# Shaping a nanobody against NosL

A loop tyrosine, flanked by a phenylalanine and an asparagine, marks this site on NosL, the nitrous oxide reductase accessory protein from Pseudomonadota. The site also takes in other loops and acidic residues on a helix.

The target: MKRRLFLAGLGAACCSRLLHAQALPKPDRKDLCPVCGMLVAKYPNWLATIVWPDGHAHFFDGAKDMFKFLQDLPKYAPGHRAGEISRILVTDFYNLERIDARQAWYVIGSDVYGPMGHEFVPLASKADAGDFQKEHKGRSVLAFDQISPALVAQVDAGKF

The starting nanobody: QVQLQESGGGLVQAGGSLRLSCAASAALSDFYTVGWYRQAPGKERAAAAAAFISGRTRAADSVKGRFTISRDNAKNTVYLQMNSLKPEDTAVYYCAALSRYERGKTYWGQGTQVTVSS

Predicted complex (target, then binder):
Amino acid sequence: MKRRLFLAGLGAACCSRLLHAQALPKPDRKDLCPVCGMLVAKYPNWLATIVWPDGHAHFFDGAKDMFKFLQDLPKYAPGHRAGEISRILVTDFYNLERIDARQAWYVIGSDVYGPMGHEFVPLASKADAGDFQKEHKGRSVLAFDQISPALVAQVDAGKF
Amino acid sequence: QVQLQESGGGLVQAGGSLRLSCAASAALSDFYTVGWYRQAPGKERAAAAAAFISGRTRAADSVKGRFTISRDNAKNTVYLQMNSLKPEDTAVYYCAALSRYERGKTYWGQGTQVTVSS
């Protein structure tokens, strides 16, 4: 059953991390991650989403594959540019809520593994990321704009 | 393979209390998190409270101060104490556990109904 409305989304027009209750795209059972080919719906705790201006979306089974996609649009989305993207969403580890990926904080080198191994674990705030880092032996806390292709390759290889 | 069994749901008057239990078939140390999620009629499933392997707990803003999550490692059980219940707390409550050993795997219980009458 598809809900068009809400989230818990009562009067949420001013919530920066709660985009559009009724409009947040949701993967169906057959959606594949365009980077790794895995069924995205199997890993709801790791969901990442890129929404384009026409409303279509790409779904990922983790932030790592989302970054790979963003960092090589000619390969994964020919004809699209990063400046076109309407929304980028990741799933906050603590609350399992979709949040703005550009405002999230990412922990690498922790003892928490995603579906594809080492991962950028998203947290809704820097304070939460610091707590996660302590609890899970995370090596670094990063903002969205600190995540380069070289860093993604290092994380993928387990080289922190 | 892991089974989660919820219990303790039911009908309660507003202002009342309930205690939910989630019994796991594996040690709680096998999970990064064990938590409670709820789905109200016509709504998407949302986190209510979670207990982490570190001992940290977290509750959603809508239930902070009213819901308390705790764990009993000897019984492989996580509890949700729900106080000062309101009609908007009416939902199916699910236990969920994120595996430490099965990459990305979340186990879900079958759910227990909580109904808060006005």

All structures and outcomes here are computed predictions, not laboratory measurements. Numbering runs sequentially along each chain, without an antibody scheme. Each candidate carries substitutions in the binder and is compared with the incumbent, the best design so far.

## Phenylalanine 52 to tyrosine, tyrosine 101 to valine

Phe52 in CDR2 rests against target Phe93 and Tyr94; Tyr101 in CDR3 has no lasting contact. Is this candidate likely to gain or lose affinity?

It is predicted to gain, and becomes the incumbent. Tyr52 touches only target Tyr94 and Val101 stays free, so contacts do not explain the gain, and neither substitution can claim it alone.

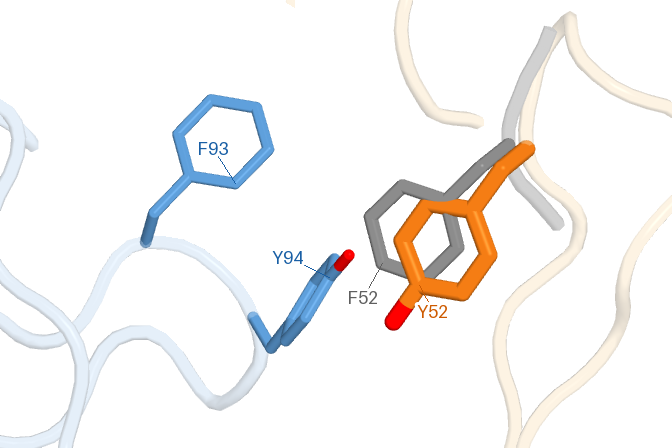
Phenylalanine 52 (gray) to tyrosine (orange), beside target Phe93 and Tyr94 (blue). Here and below, any dashes link polar atoms that lie close in one sampled model; the text goes by what most predictions agree on, which may be fewer bonds.

## Tyrosine 32 to glutamine, arginine 58 to tyrosine

Tyr32 in CDR1 touches target Phe93, Val112 and His136 and hydrogen-bonds to Asp111's backbone. Arg58 in CDR2 meets target Tyr94 and salt-bridges Asp128. True or false: these substitutions strengthen binding?

False; predicted binding is far weaker. No reliable pose emerges, and either substitution could be responsible.

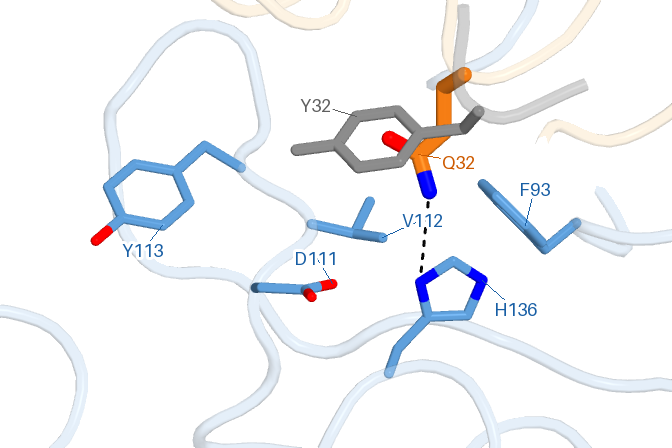
Tyrosine 32 to glutamine, near target Phe93, Asp111 and Val112.

## Serine 54 to glutamine, glycine 104 to histidine

Ser54 in CDR2 touches target Glu135; Gly104 in CDR3 grazes target Tyr43, Trp46 and Tyr113 through Pro115. Do these substitutions make the association less stable?

Yes, far less stable in the prediction, with no dependable pose. Both add bulk, so crowding at either position is plausible.

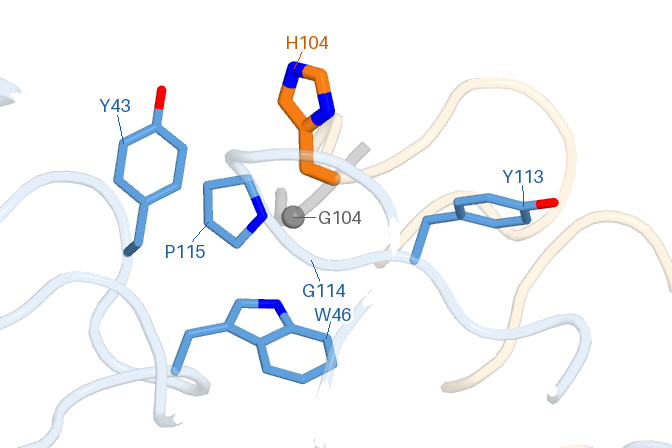
Glycine 104 to histidine, near target Tyr43, Trp46 and Pro115.

## Tyrosine 32 to arginine

Tyr32 lies against target Phe93, Val112 and His136. Is binding enhanced by arginine here?

No, predicted binding is greatly diminished. The binder cannot be placed with confidence; a flexible, charged chain probably substitutes poorly for the ring.

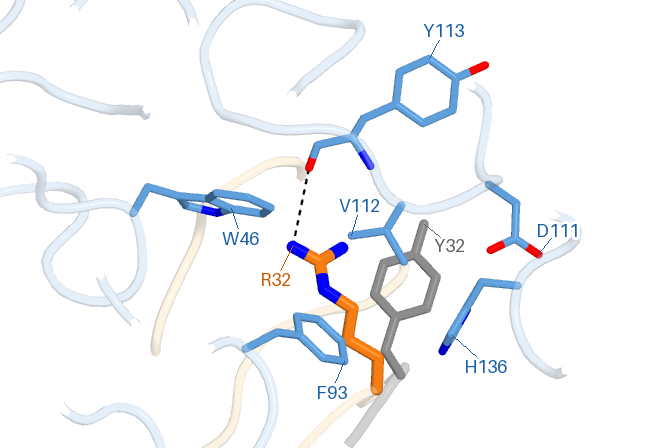
Tyrosine 32 to arginine, near target Phe93, Val112 and His136.

## Lysine 105 to valine

Lys105 in CDR3 has no steady partner. Should valine raise or lower affinity?

Predicted affinity rises greatly, making this the incumbent. Val105 only brushes target Lys42 and Tyr43, but binder Arg56 now meets target Tyr94, and binder Thr106 meets target Pro44. Valine may steady the loop or relieve repulsion from Lys42.

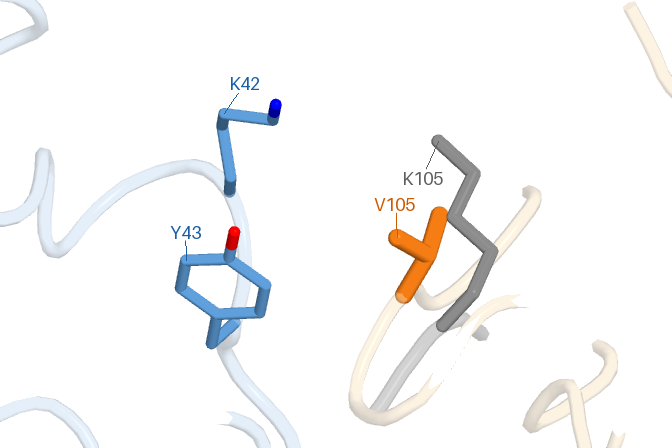
Lysine 105 to valine, beside target Lys42 and Tyr43.

## Threonine 33 to tyrosine

Thr33 in CDR1 scarcely reaches target Phe93. True or false: tyrosine strengthens binding?

True, modelled binding improves greatly, and the substitution is kept. Tyr33 lies against target Asn45 and Leu96, hydrogen-bonding to Asn45. Binder Tyr32 and Tyr52 gain contacts with target Phe93, as does binder Ala47 with Leu96. The ring probably fills a gap while delivering its hydroxyl to a polar partner.

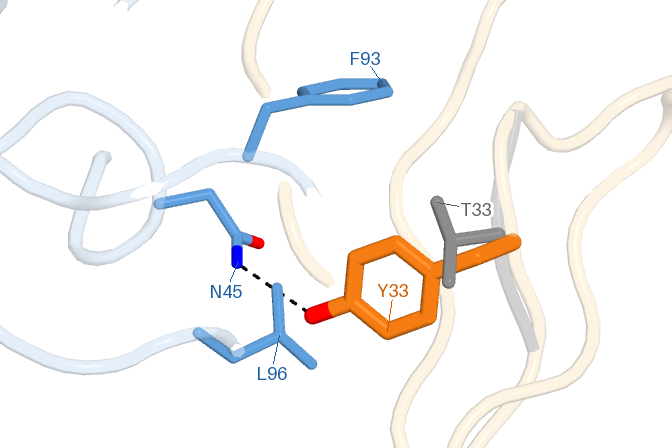
Threonine 33 to tyrosine, with target Asn45, Phe93 and Leu96.

## Arginine 103 to tyrosine

Arg103 in CDR3 runs along target Tyr113, Gly114, Pro115 and Gly117. Does tyrosine destabilize the association?

No, computed stability is about the same, and the incumbent stays. Tyr103 touches only target Tyr113, suggesting the other contacts add little.

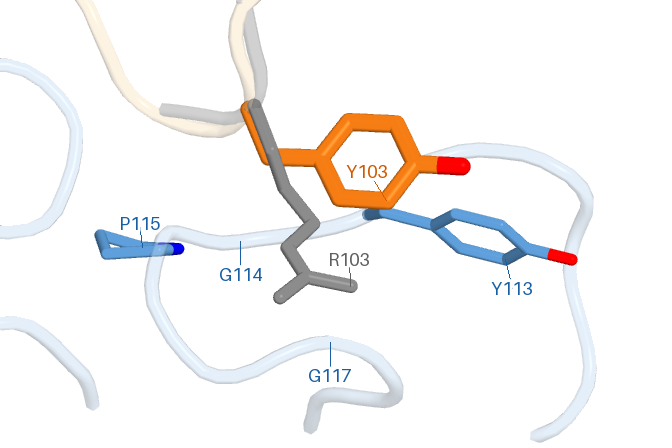
Arginine 103 to tyrosine, beside target Tyr113 and Pro115.

## Tyrosine 32 to histidine

Tyr32 now contacts target Phe93 and Val112 and hydrogen-bonds to the backbones of Asp111 and Tyr113. Does histidine enhance binding?

No, expected binding falls sharply. His32 touches target Asp111, Val112 and His136 but makes neither hydrogen bond, perhaps because it lacks tyrosine's reach.

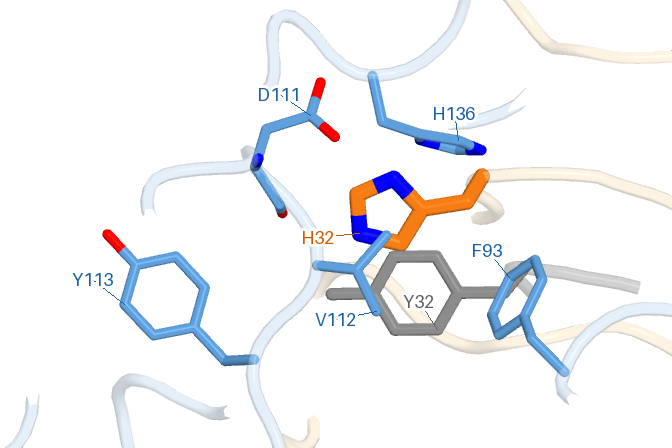
Tyrosine 32 to histidine, with target Asp111, Val112 and His136.

## Tyrosine 32 to lysine

Tyr32 bonds to the backbone of an acidic target residue, Asp111. Would lysine gain or lose affinity?

It is predicted to lose heavily. Lys32 keeps that bond and adds a salt bridge to Asp111, but the pose shifts and binder Tyr33 leaves target Asn45 and Leu96. A charge pair apparently cannot replace the ring's packing.

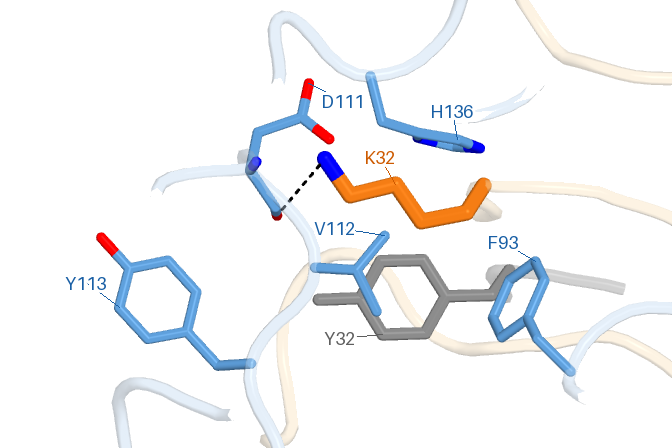
Tyrosine 32 to lysine, with target Phe93, Asp111 and His136.

## Arginine 103 and glycine 104 to phenylalanine

Arg103 follows the target's Tyr113 loop, which Gly104 skims along with target Lys42, Tyr43 and Trp46. True or false: two phenylalanines strengthen binding?

False; modelled binding is much weaker. Phe103 has no lasting contact, while Phe104 presses against target Tyr43, Gly114 and Pro115. The added bulk may distort CDR3, though the substitutions' effects cannot be separated.

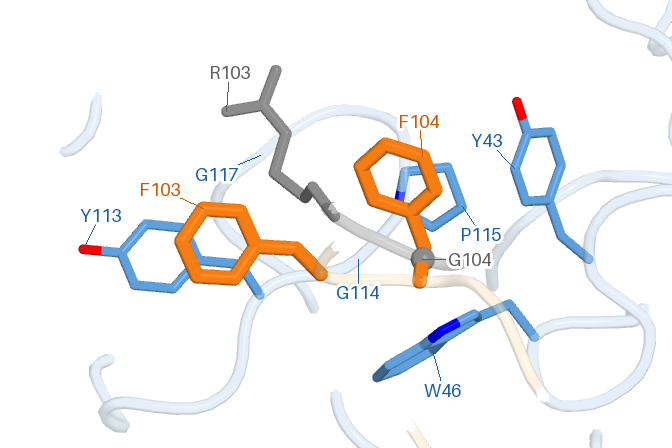
Arginine 103 and glycine 104 to phenylalanine, near target Tyr43, Tyr113 and Pro115.

## Arginine 103 to proline

Arg103 spans the target loop from Tyr113 to Gly117. Does proline make the association less stable?

No, predicted stability holds, and the incumbent stays. Pro103 retains only the contact with target Tyr113, so neither length nor charge seems essential.

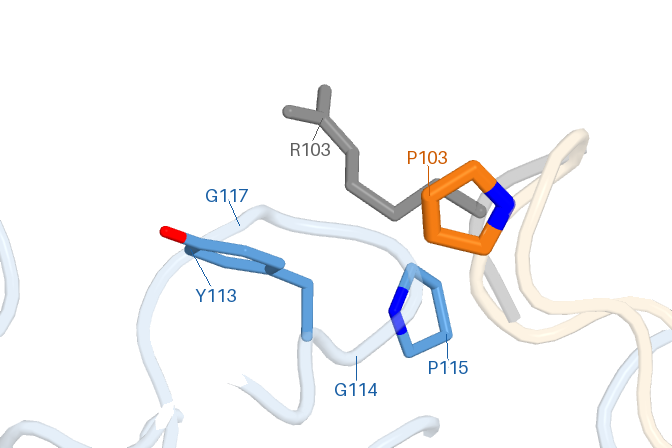
Arginine 103 to proline, beside target Tyr113 and Gly117.

## Arginine 56 to lysine

Arg56 in CDR2 touches target Tyr94 and salt-bridges Asp131 and Glu135. Is binding enhanced by lysine?

No, it is essentially unaltered in the prediction, and arginine stays. Lys56 preserves the Tyr94 contact and both bridges, suggesting either positive side chain suits this acidic helix.

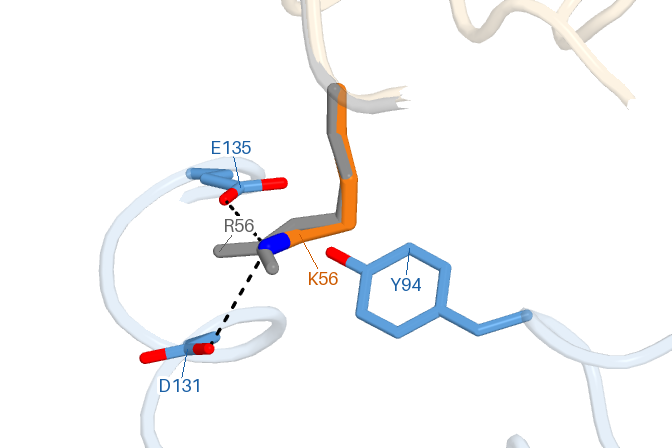
Arginine 56 to lysine, with target Tyr94, Asp131 and Glu135.

## Glycine 104 to isoleucine

Gly104 lightly touches the target loops bearing Tyr43 and Pro115. Is isoleucine likely to gain or lose affinity?

A large loss is predicted, with no trustworthy pose. The space probably excludes bulk, or CDR3 needs glycine's backbone freedom.

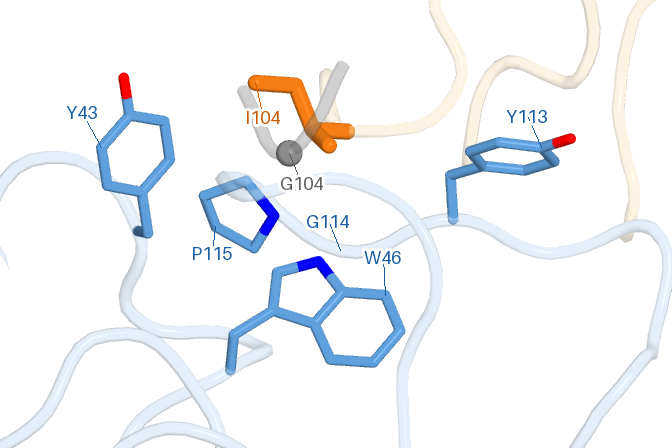
Glycine 104 to isoleucine, near target Tyr43, Trp46 and Pro115.

## Leucine 98 to glutamine

Leu98 in CDR3 rests on target Asn45. True or false: glutamine strengthens binding?

False; computed binding is essentially unchanged, and leucine stays. Gln98 keeps that contact and hydrogen-bonds to target Trp46. Gains may be offset by losses elsewhere, including binder Tyr32's bond to target Asp111.

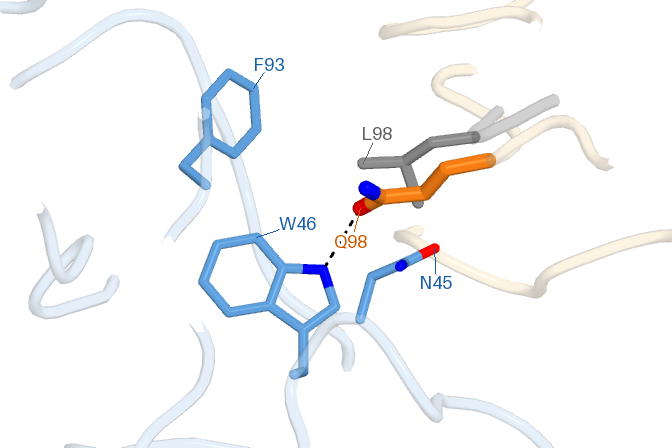
Leucine 98 to glutamine, beside target Asn45 and Trp46.

## Tyrosine 33 to phenylalanine, glycine 104 to aspartate

Tyr33 bonds to target Asn45 and touches Leu96; Gly104 grazes the loops around target Tyr43 and Pro115. Do these substitutions destabilize the association?

Yes, predicted stability drops steeply, leaving no credible pose. The missing hydroxyl, a crowded new charge, or both could explain it.

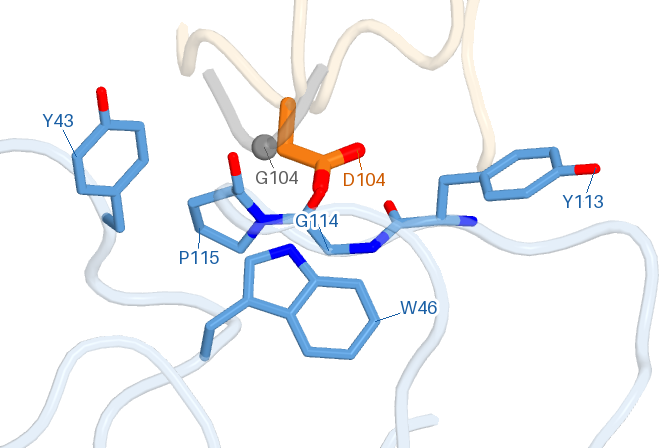
Glycine 104 to aspartate, laid onto the incumbent's pose near target Tyr43 and Pro115.

## Arginine 58 to valine

Arg58 touches target Tyr94, hydrogen-bonds to Asn95 and salt-bridges Asp128. Does valine enhance binding?

No, expected binding is about the same, and arginine stays. Val58 keeps only the Tyr94 contact, so the polar links appear dispensable.

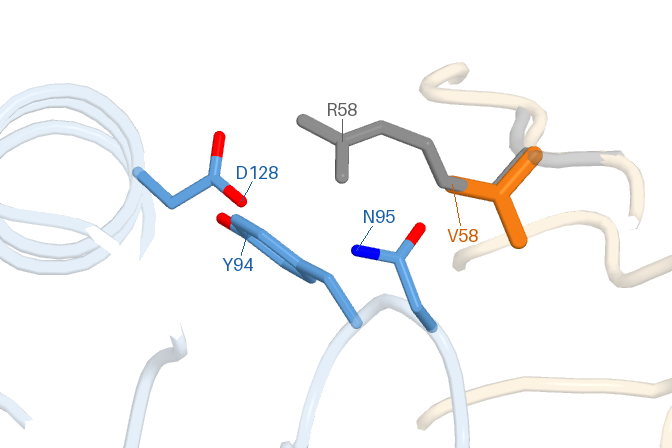
Arginine 58 to valine, with target Tyr94, Asn95 and Asp128.

## The design and its target

The best design combines phenylalanine 52 to tyrosine, tyrosine 101 to valine, lysine 105 to valine and threonine 33 to tyrosine. It is predicted to bind far better than the starting nanobody, with a confidently modelled interface.

Its sequence: QVQLQESGGGLVQAGGSLRLSCAASAALSDFYYVGWYRQAPGKERAAAAAAYISGRTRAADSVKGRFTISRDNAKNTVYLQMNSLKPEDTAVYYCAALSRVERGVTYWGQGTQVTVSS

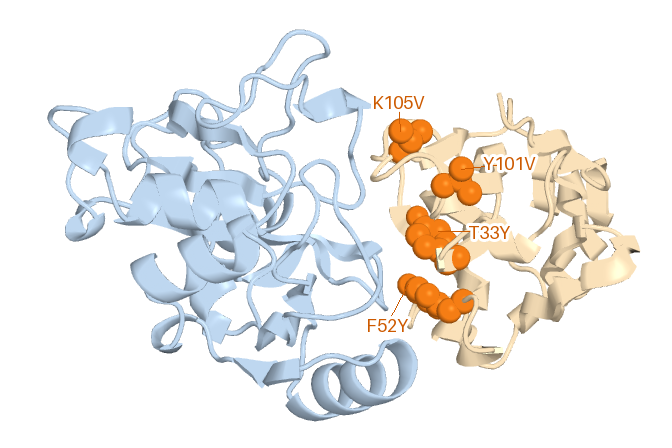
The whole complex, with the target pale blue, the binder pale orange and substituted side chains as orange spheres.

The predictions favor binder tyrosines that both pack and hydrogen-bond: Tyr32 against target Phe93 and the Asp111 loop, Tyr33 and framework Tyr37 against target Asn45 and Leu96, and Tyr52 against target Phe93 and Tyr94. They prefer valine to lysine at binder position 105 and accept arginine or lysine at 56, facing the acidic helix. Positions 58, 98 and 103 tolerate the single substitutions tried, without benefit. The predictions argue against replacing binder Tyr32, even to gain a salt bridge, and against adding bulk at binder Gly104.